# Tuning a minibinder against PhnG, side chain by side chain

The surface that the binder covered centred on an exposed loop, flanked by a largely hydrophobic patch of strand and helix and by helices bearing charged side chains. It belonged to PhnG, a phosphonate C-P lyase system protein from a Chloroflexota bacterium. The binder was a three-helix miniprotein of 63 residues. All structures and binding outcomes here were computed, and none was measured in an experiment.

Target sequence: MNNALVEFGSSGWLDALERAFRARVATATPEQLAVPYSMSETYTDPPAGLGSGAALGFHFRIGPTGFEFHRQPADDVDFRIVGSYAAIQELARFAVDDDPARRKQLDGLVASALKAGDMRTQGERSGAASIFAGVHDEVARVTA

Starting binder sequence: MTEFRRIIELDQEIYELLREIKEKGKASKEEVELYYQFFQFIDPGDIEHMEELIEKLRKILER

Folding the sequences together gives this model.
Amino acid sequence: MNNALVEFGSSGWLDALERAFRARVATATPEQLAVPYSMSETYTDPPAGLGSGAALGFHFRIGPTGFEFHRQPADDVDFRIVGSYAAIQELARFAVDDDPARRKQLDGLVASALKAGDMRTQGERSGAASIFAGVHDEVARVTA
Amino acid sequence: MTEFRRIIELDQEIYELLREIKEKGKASKEEVELYYQFFQFIDPGDIEHMEELIEKLRKILER
């Protein structure tokens, strides 16, 4: 039975996210993996009970020792996204499905959240992150 | 040229356009920052989307 959705930011969501990342790492070329990169996301104001005891989010690193995935945010990374749980959830559950109209809708949600101050970035995203193309949509399809 | 290297180049071009728009005063500081942050949420490797953004930024630069 494959109809259960996972709550954004839950342990089940993080399981799905890590699996999607690792699937892309497994098929990446040595050239792609040789470019060091690290990234973190933090989700503020989560529902009660979610992320108890620790900040809610994740970070990953690609480096000489391979790929690392961690279920908490980090400050010492190349690129950070910080946003409210509500704003990021709306983005995280939105699958584009190669539809130009859906892409335009998602762009609008992103622009609105940034303009409202509900999320922001620090540092610079690297084109090296392209090895993770498709992670967003794969996880979005299972996110409540 | 590999798709991976092409993506790296598109990434670099977007950052360069944003710097030039800022330097030439073609958009407000706030608007440049919004484009900068927006770009960082485009799905990595979405070449079509990145090319669309490049065209938009080039139009701003031509103002």

Each trial made one or more mutations in the baseline, meaning the best binder so far, and was judged against it.

## Around the target's central loop

Trial 1 changed phenylalanine 4 to threonine, phenylalanine 38 to glutamate and proline 44 to arginine, which together were predicted to hinder binding. In the binder's first helix, Phe4 had rested against the target's Gln32, Val35 and Ala128, whereas threonine only grazed Gln32. In its second helix, residue 38 shifted from the target's Asp107 and Val110 to Ala111 and Leu114. In the following loop, Arg44 brought a positive charge close to the target's Arg125. Lost packing and charge repulsion were both plausible causes, but their effects could not be separated.

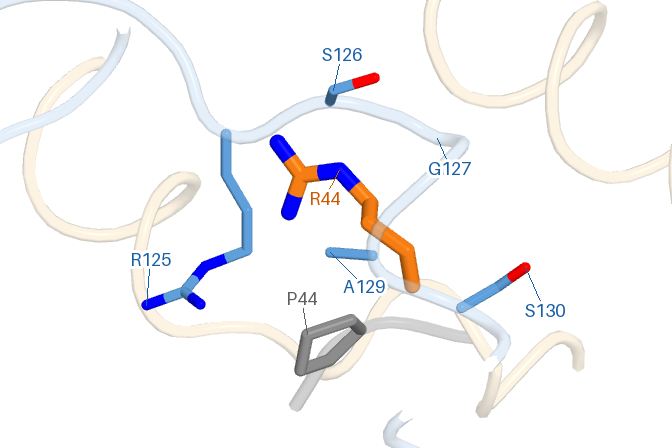
Proline 44 to arginine beside the target's Arg125, Ala129 and Ser130, with the old side chain gray, the new one orange and target residues blue. Each close-up shows one of several predicted models, with close polar atoms joined by dashes; the description keeps to bonds found in a majority of the models.

Trial 2 changed glycine 45 to valine, and the binder's modelled hold was neither tighter nor looser. This loop glycine had only brushed the target's Ser130, while valine lay against Ser130 and Ala133. The added contact brought no evident advantage, so glycine stayed.

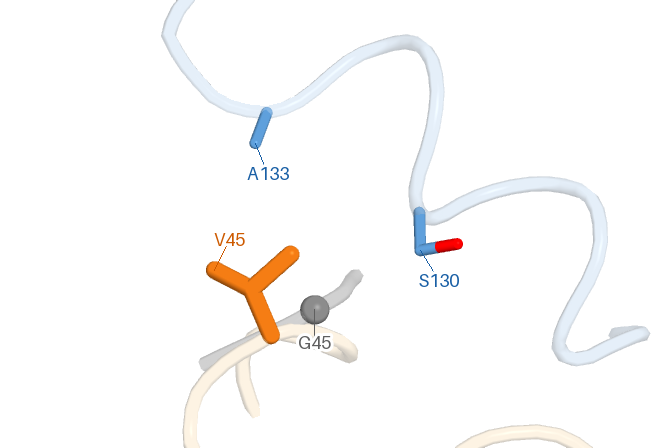
Glycine 45 to valine, with the target's Ser130 and Ala133.

In trial 3, modelling suggested that on changing phenylalanine 39 to tyrosine, the binder gained affinity. Phe39, in the second helix, had leaned on the target's Arg125. Tyr39 instead hydrogen-bonded to that arginine through its backbone, as did the neighbouring binder residue Gln40, while the salt bridge from the binder's Asp11 to Arg125 disappeared. The new hydroxyl had no evident target partner, so the benefit may have come from rearrangement around the arginine. Tyr39 entered the baseline.

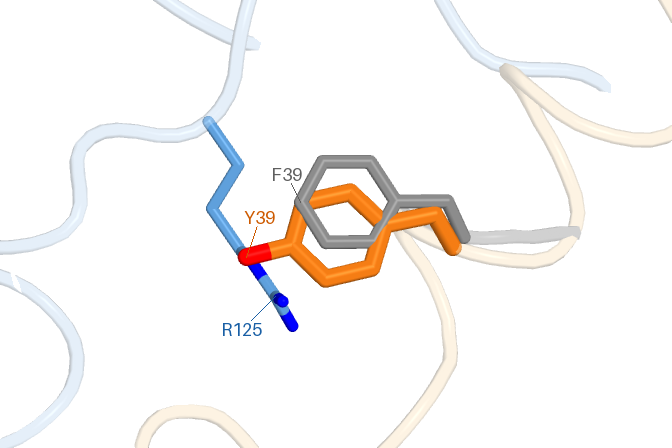
Phenylalanine 39 to tyrosine, with the target's Arg125.

When trial 4 changed leucine 34 to phenylalanine, predicted binding went up. From the binder's second helix, leucine had been touching only the target's Leu114, whereas the ring reached Ala111, Leu114 and Lys115. These residues share one face of a target helix, and a broad aromatic side chain probably covered their nonpolar parts more fully. Phe34 was carried forward.

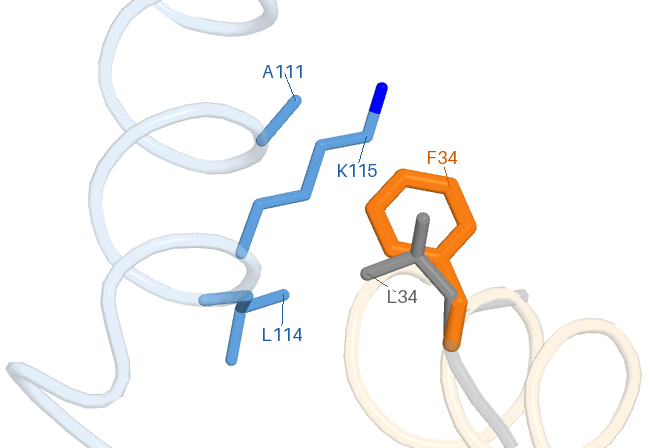
Leucine 34 to phenylalanine, with the target's Ala111, Leu114 and Lys115.

Trial 5 combined aspartate 11 to glutamate, tyrosine 39 to glutamate and glutamine 40 to arginine, and produced far looser predicted binding than the baseline. Gln40 had sat against the target's Phe79 and hydrogen-bonded to the backbone of Gly123 and Arg125. Arginine kept only the bond from its own backbone to Arg125. The binder's Glu39 scarcely reached that residue, although Glu11 formed a salt bridge with it. Pairing charges apparently could not make up for the disrupted hydrogen bonds, though no single mutation could be blamed.

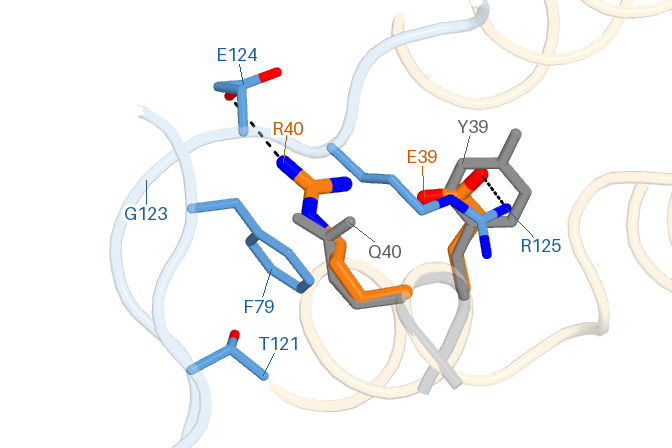
Glutamine 40 to arginine and tyrosine 39 to glutamate, with the target's Phe79, Thr121, Gly123 and Arg125.

## Along the target helix bearing Arg103 and Asp107

For this binder, aspartate 46 to alanine in trial 6 was predicted to be binding-neutral. The loop aspartate had made only glancing contact with the target's Arg103, and alanine had no lasting partner. A nearby opposite charge seemed to be worth little without a steady interaction. The baseline was kept.

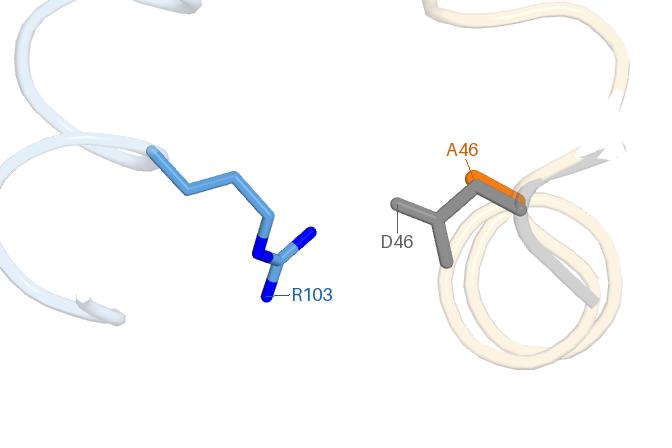
Aspartate 46 to alanine, with the target's Arg103.

Trial 7 changed methionine 50 to leucine, and the computed hold on the target became looser. Met50, in the third helix, had no persistent target contact, and leucine only skimmed the target's Arg125. Elsewhere, the binder's Asp11 and Pro44 lost packing against the target's Gly127 and Arg125, respectively. The contacts at position 50 did not explain the result, although branched leucine may have nudged its neighbours.

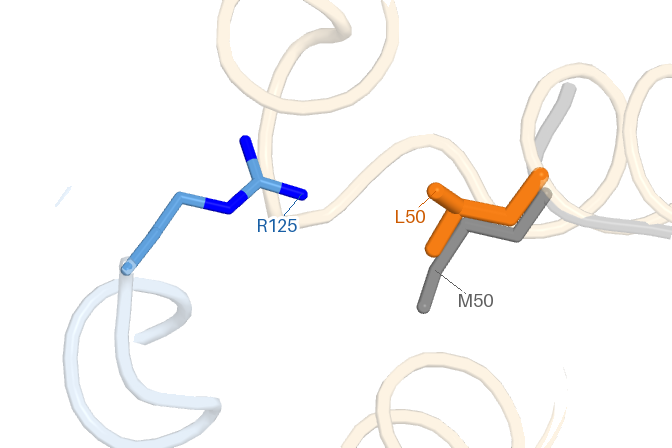
Methionine 50 to leucine, with the target's Arg125.

Modelling of trial 8, phenylalanine 38 to leucine, suggested that the binder lost affinity. The ring had spanned the target's Asp107 and Val110, while leucine reached only Val110. The binder's Gln37 also came away from the target's Arg120. Since both side chains are hydrophobic, the loss pointed to the size and flat shape of phenylalanine.

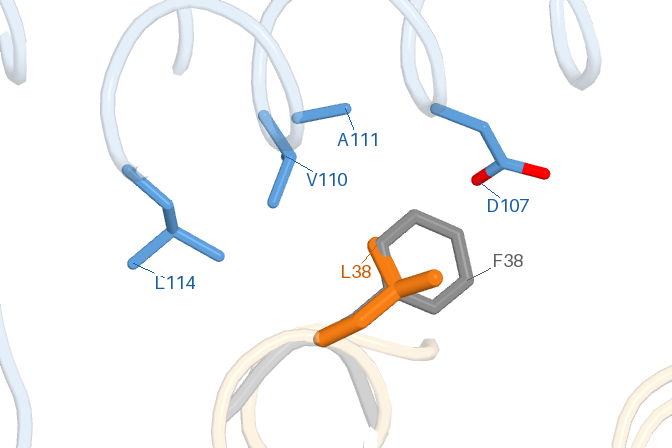
Phenylalanine 38 to leucine, with the target's Asp107, Val110, Ala111 and Leu114.

With arginine 5 to glutamine, aspartate 11 to asparagine and histidine 49 to arginine in trial 9, predicted binding rose. In the third helix, Arg49 replaced histidine's hydrogen bond to the target's Asp107 with a salt bridge, despite lying near the target's positive Arg103. In the first helix, Asn11 bonded to the target backbone at Arg125 instead of Gly127; an amide can donate a hydrogen bond, which a charged carboxylate cannot. Gln5 gave up a salt bridge to the target's Glu31. The credit belonged to the set, and all three mutations joined the baseline.

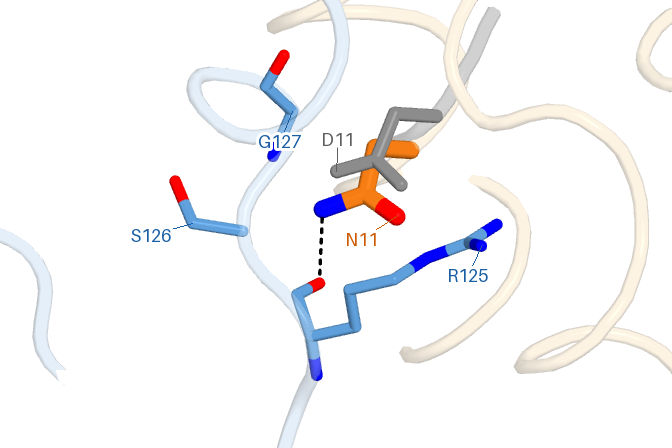
Aspartate 11 to asparagine, with the target's Arg125, Ser126 and Gly127.

## The binder loop after the second helix

In trial 10, aspartate 43 to glutamate produced predicted binding equivalent to the baseline's. Aspartate had hovered at the edge of the target's Arg125 and Ala133. The longer glutamate settled against Ala133 and hydrogen-bonded to the backbone of Gly134. Such a bond may merely replace one with water, and the mutation was not adopted.

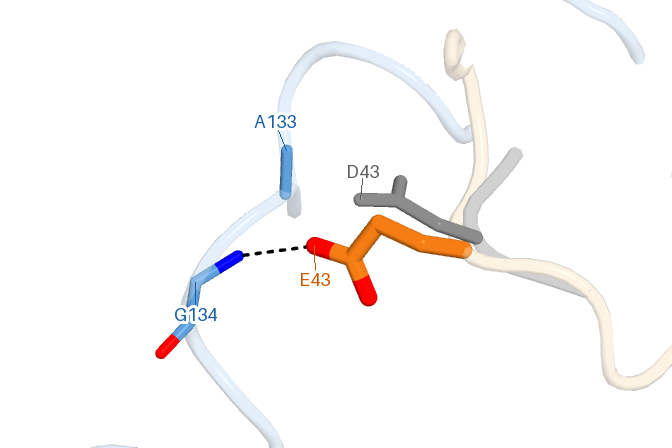
Aspartate 43 to glutamate, with the target's Ala133 and Gly134.

Proline 44 to tyrosine, in trial 11, was predicted to hinder binding severely. Proline had nestled against the target's Arg125, Ala129 and Ser130. Tyrosine kept those contacts and added hydrogen bonds to the backbone of Ser126 and Gly127, so the contacts alone did not account for the loss. Proline restricts its own backbone and may have held the binder loop in a favourable shape.

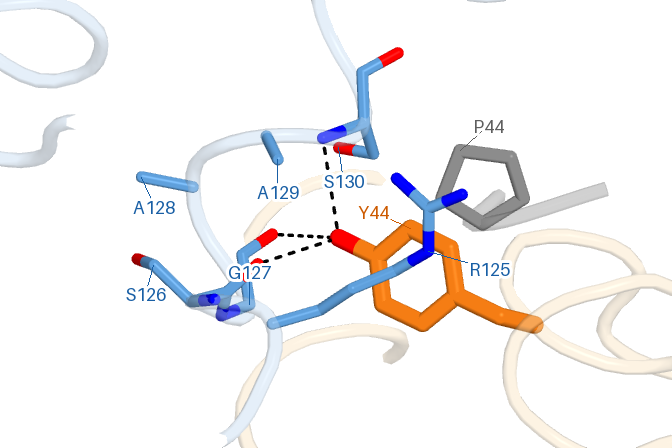
Proline 44 to tyrosine, with the target's residues from Arg125 to Ser130.

## The target's strands and the adjoining loop

Trial 12 changed phenylalanine 4 to glutamine, tyrosine 36 to serine and glutamine 40 to isoleucine, and the modelled hold became far looser. Gln4 lost the ring's packing against the target's Glu31, Gln32, Val35 and Ala128. Ser36 lost tyrosine's hydrogen bond to the target's Gly123 backbone. Ile40 touched the target's Phe79 and Thr121, but its nonpolar side chain could not reproduce glutamine's bonds to Thr121 and Gly123. Any of these losses could have contributed.

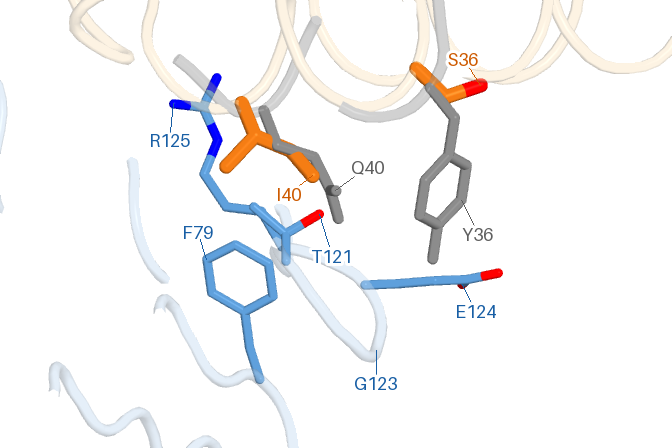
Glutamine 40 to isoleucine and tyrosine 36 to serine, with the target's Phe79, Thr121, Gly123 and Glu124.

In trial 13, modelling suggested that with threonine 2 to lysine, phenylalanine 38 to tyrosine and phenylalanine 41 to tryptophan, the binder lost a great deal of affinity. Phe41, at the end of the second helix, had sat among the target's Ile81, Val110, Leu114, Met119 and Thr121. Tryptophan kept only Val110 and met Ile88, Leu91 and His136 instead, perhaps because it was too bulky for the original seat. However, the binder's Tyr38 also lost the target's Val110 and Ala111, and Lys2 lost threonine's hydrogen bond to the target's Glu31, so the cause remained unresolved.

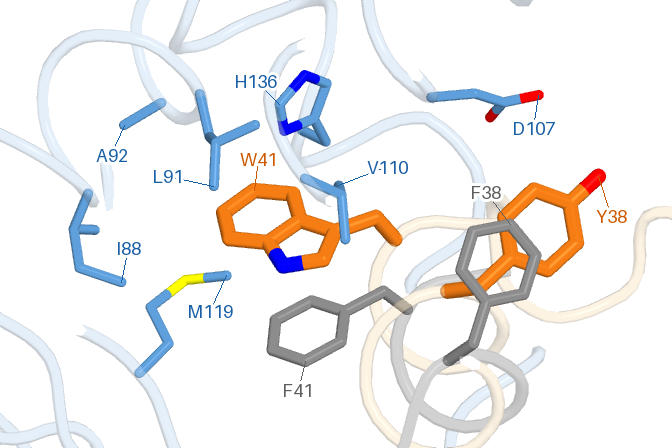
Phenylalanine 41 to tryptophan and phenylalanine 38 to tyrosine, with the target's Ile88, Leu91, Asp107, Val110 and His136.

When trial 14 changed glutamine 40 to histidine, predicted binding stayed put. Histidine preserved the contact with the target's Phe79 and the hydrogen bonds to Thr121 and Arg125, though not the one to Gly123. Like an amide, its ring can both donate and accept hydrogen bonds, which probably made it a fair substitute. Gln40 remained in the baseline.

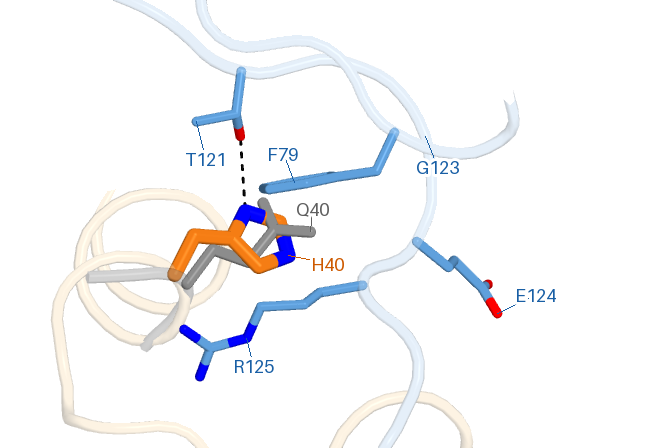
Glutamine 40 to histidine, with the target's Phe79, Thr121, Gly123 and Arg125.

Trial 15 combined tyrosine 15 to tryptophan, isoleucine 42 to valine and arginine 49 to serine, and gave much looser computed binding than the baseline. In the first helix, Trp15 kept tyrosine's contacts with the target's Glu124 and Arg125 backbone, and Val42 kept its backbone bond to Arg125. Ser49 lost the salt bridge to the target's Asp107 and found no other partner. That was the most visible loss, although a cost from the larger Trp15 could not be excluded.

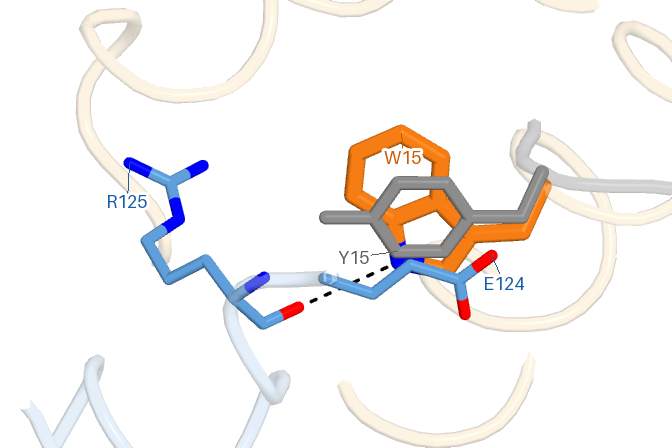
Tyrosine 15 to tryptophan, with the target's Glu124 and Arg125.

Isoleucine 42 to valine on its own, in trial 16, was predicted to be binding-neutral. This loop residue held the target's Arg125 through its backbone, which valine did too. The result suggested that the previous trial's loss involved position 15, position 49 or the combination. Ile42 was retained.

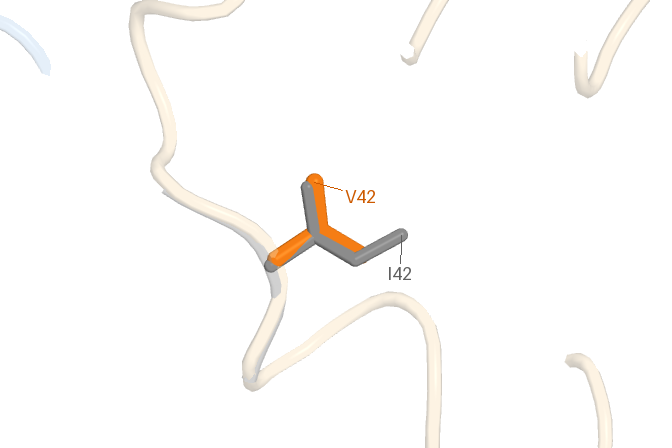
Isoleucine 42 to valine, with no target residue near enough to be drawn.

## Nonpolar contacts across the interface

Trial 17 changed phenylalanine 4 to asparagine, and the binder's predicted hold loosened. Asparagine hydrogen-bonded to the target's Gln32 and Ser130 but gave up the ring's contacts with Glu31, Val35 and Ala128. The binder's Asn11 and Tyr39 also lost their bonds to the target's Arg125. Small polar contacts seemed a poor exchange for broad packing here, in keeping with the combined trials that had placed threonine or glutamine at this position.

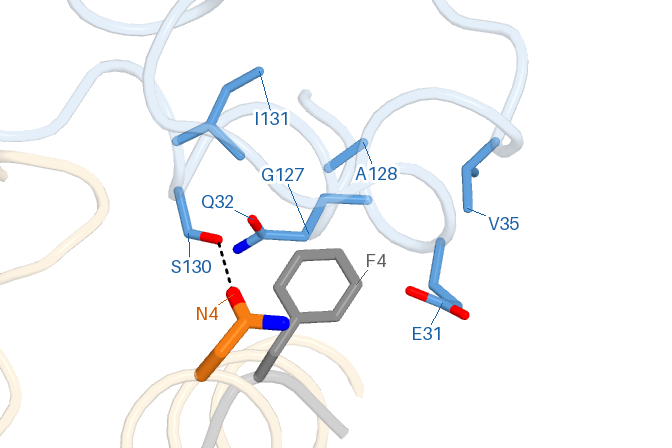
Phenylalanine 4 to asparagine, with the target's Glu31, Gln32, Val35, Ala128 and Ser130.

Modelling suggested that after phenylalanine 41 to methionine, in trial 18, the binder retained its affinity. Methionine still reached the target's Ile81, Val110, Met119 and Thr121, missing only Leu114. This patch apparently called for a hydrophobic side chain that fitted, whether aromatic or not. The baseline kept Phe41.

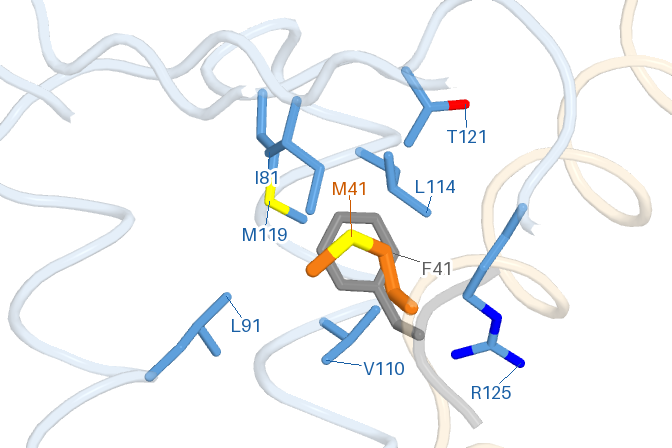
Phenylalanine 41 to methionine, with the target's Ile81, Val110, Leu114, Met119 and Thr121.

With proline 44 to serine in trial 19, predicted binding fell sharply. Serine hydrogen-bonded to the target's Arg125 but lost proline's packing against Arg125, Ala129 and Ser130. The binder's Gln37 and Gln40 also lost hydrogen bonds to the target's Thr121 and Arg125, respectively. Since both a large and a small replacement had fared badly, proline's rigidity and compact shape seemed the likeliest explanation.

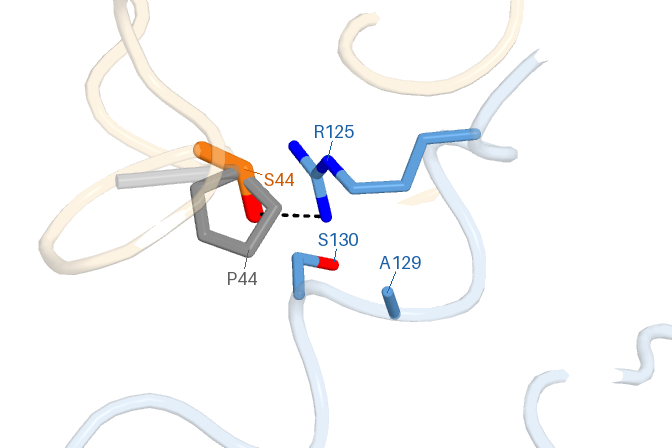
Proline 44 to serine, with the target's Arg125, Ala129 and Ser130.

## The whole interface

The best design overall was the one from trial 9, which was predicted to bind far better than the start. It carried arginine 5 to glutamine, aspartate 11 to asparagine, leucine 34 to phenylalanine, phenylalanine 39 to tyrosine and histidine 49 to arginine.

Final binder sequence: MTEFQRIIELNQEIYELLREIKEKGKASKEEVEFYYQFYQFIDPGDIERMEELIEKLRKILER

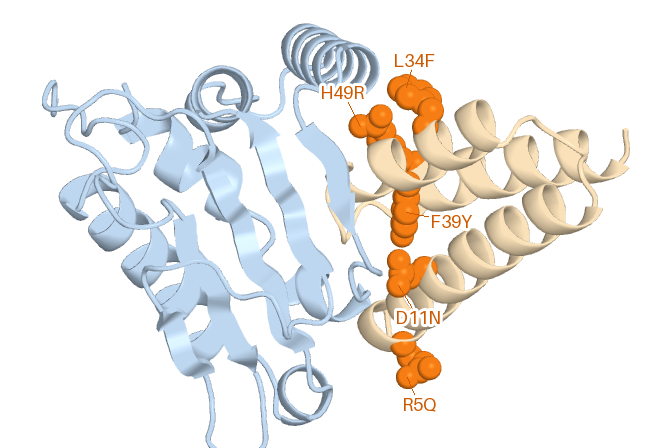
The final complex, with the target pale blue, the binder pale orange and the side chains that differ from the start shown as orange spheres.

The predictions favoured a binder with well-fitted hydrophobic anchors. Phenylalanine was preferred at binder position 4, against the target's Val35 and Ala128, and at positions 34 and 38, along the target helix from Asp107 to Lys115. Position 41 accepted phenylalanine or methionine in the patch around the target's Ile81 and Met119.

Around the target's Arg125, the predictions favoured tyrosine at binder position 39, a hydrogen-bonding glutamine or histidine at 40, and especially proline at 44. Arginine at 49, facing the target's Asp107, was favoured as part of a set with asparagine at 11 and glutamine at 5. Methionine was preferred to leucine at 50, while positions 42, 43, 45 and 46 tolerated the substitutions tried without gain.

The changes to avoid, by these predictions, were replacing the binder's Pro44, making position 4 small and polar, and shrinking Phe38. Tryptophan at 41, arginine or isoleucine at 40, and serine at 49 were also suspect, though each appeared only in combination. Above all, an extra hydrogen bond or salt bridge did not pay in the models when it came at the cost of a well-seated anchor.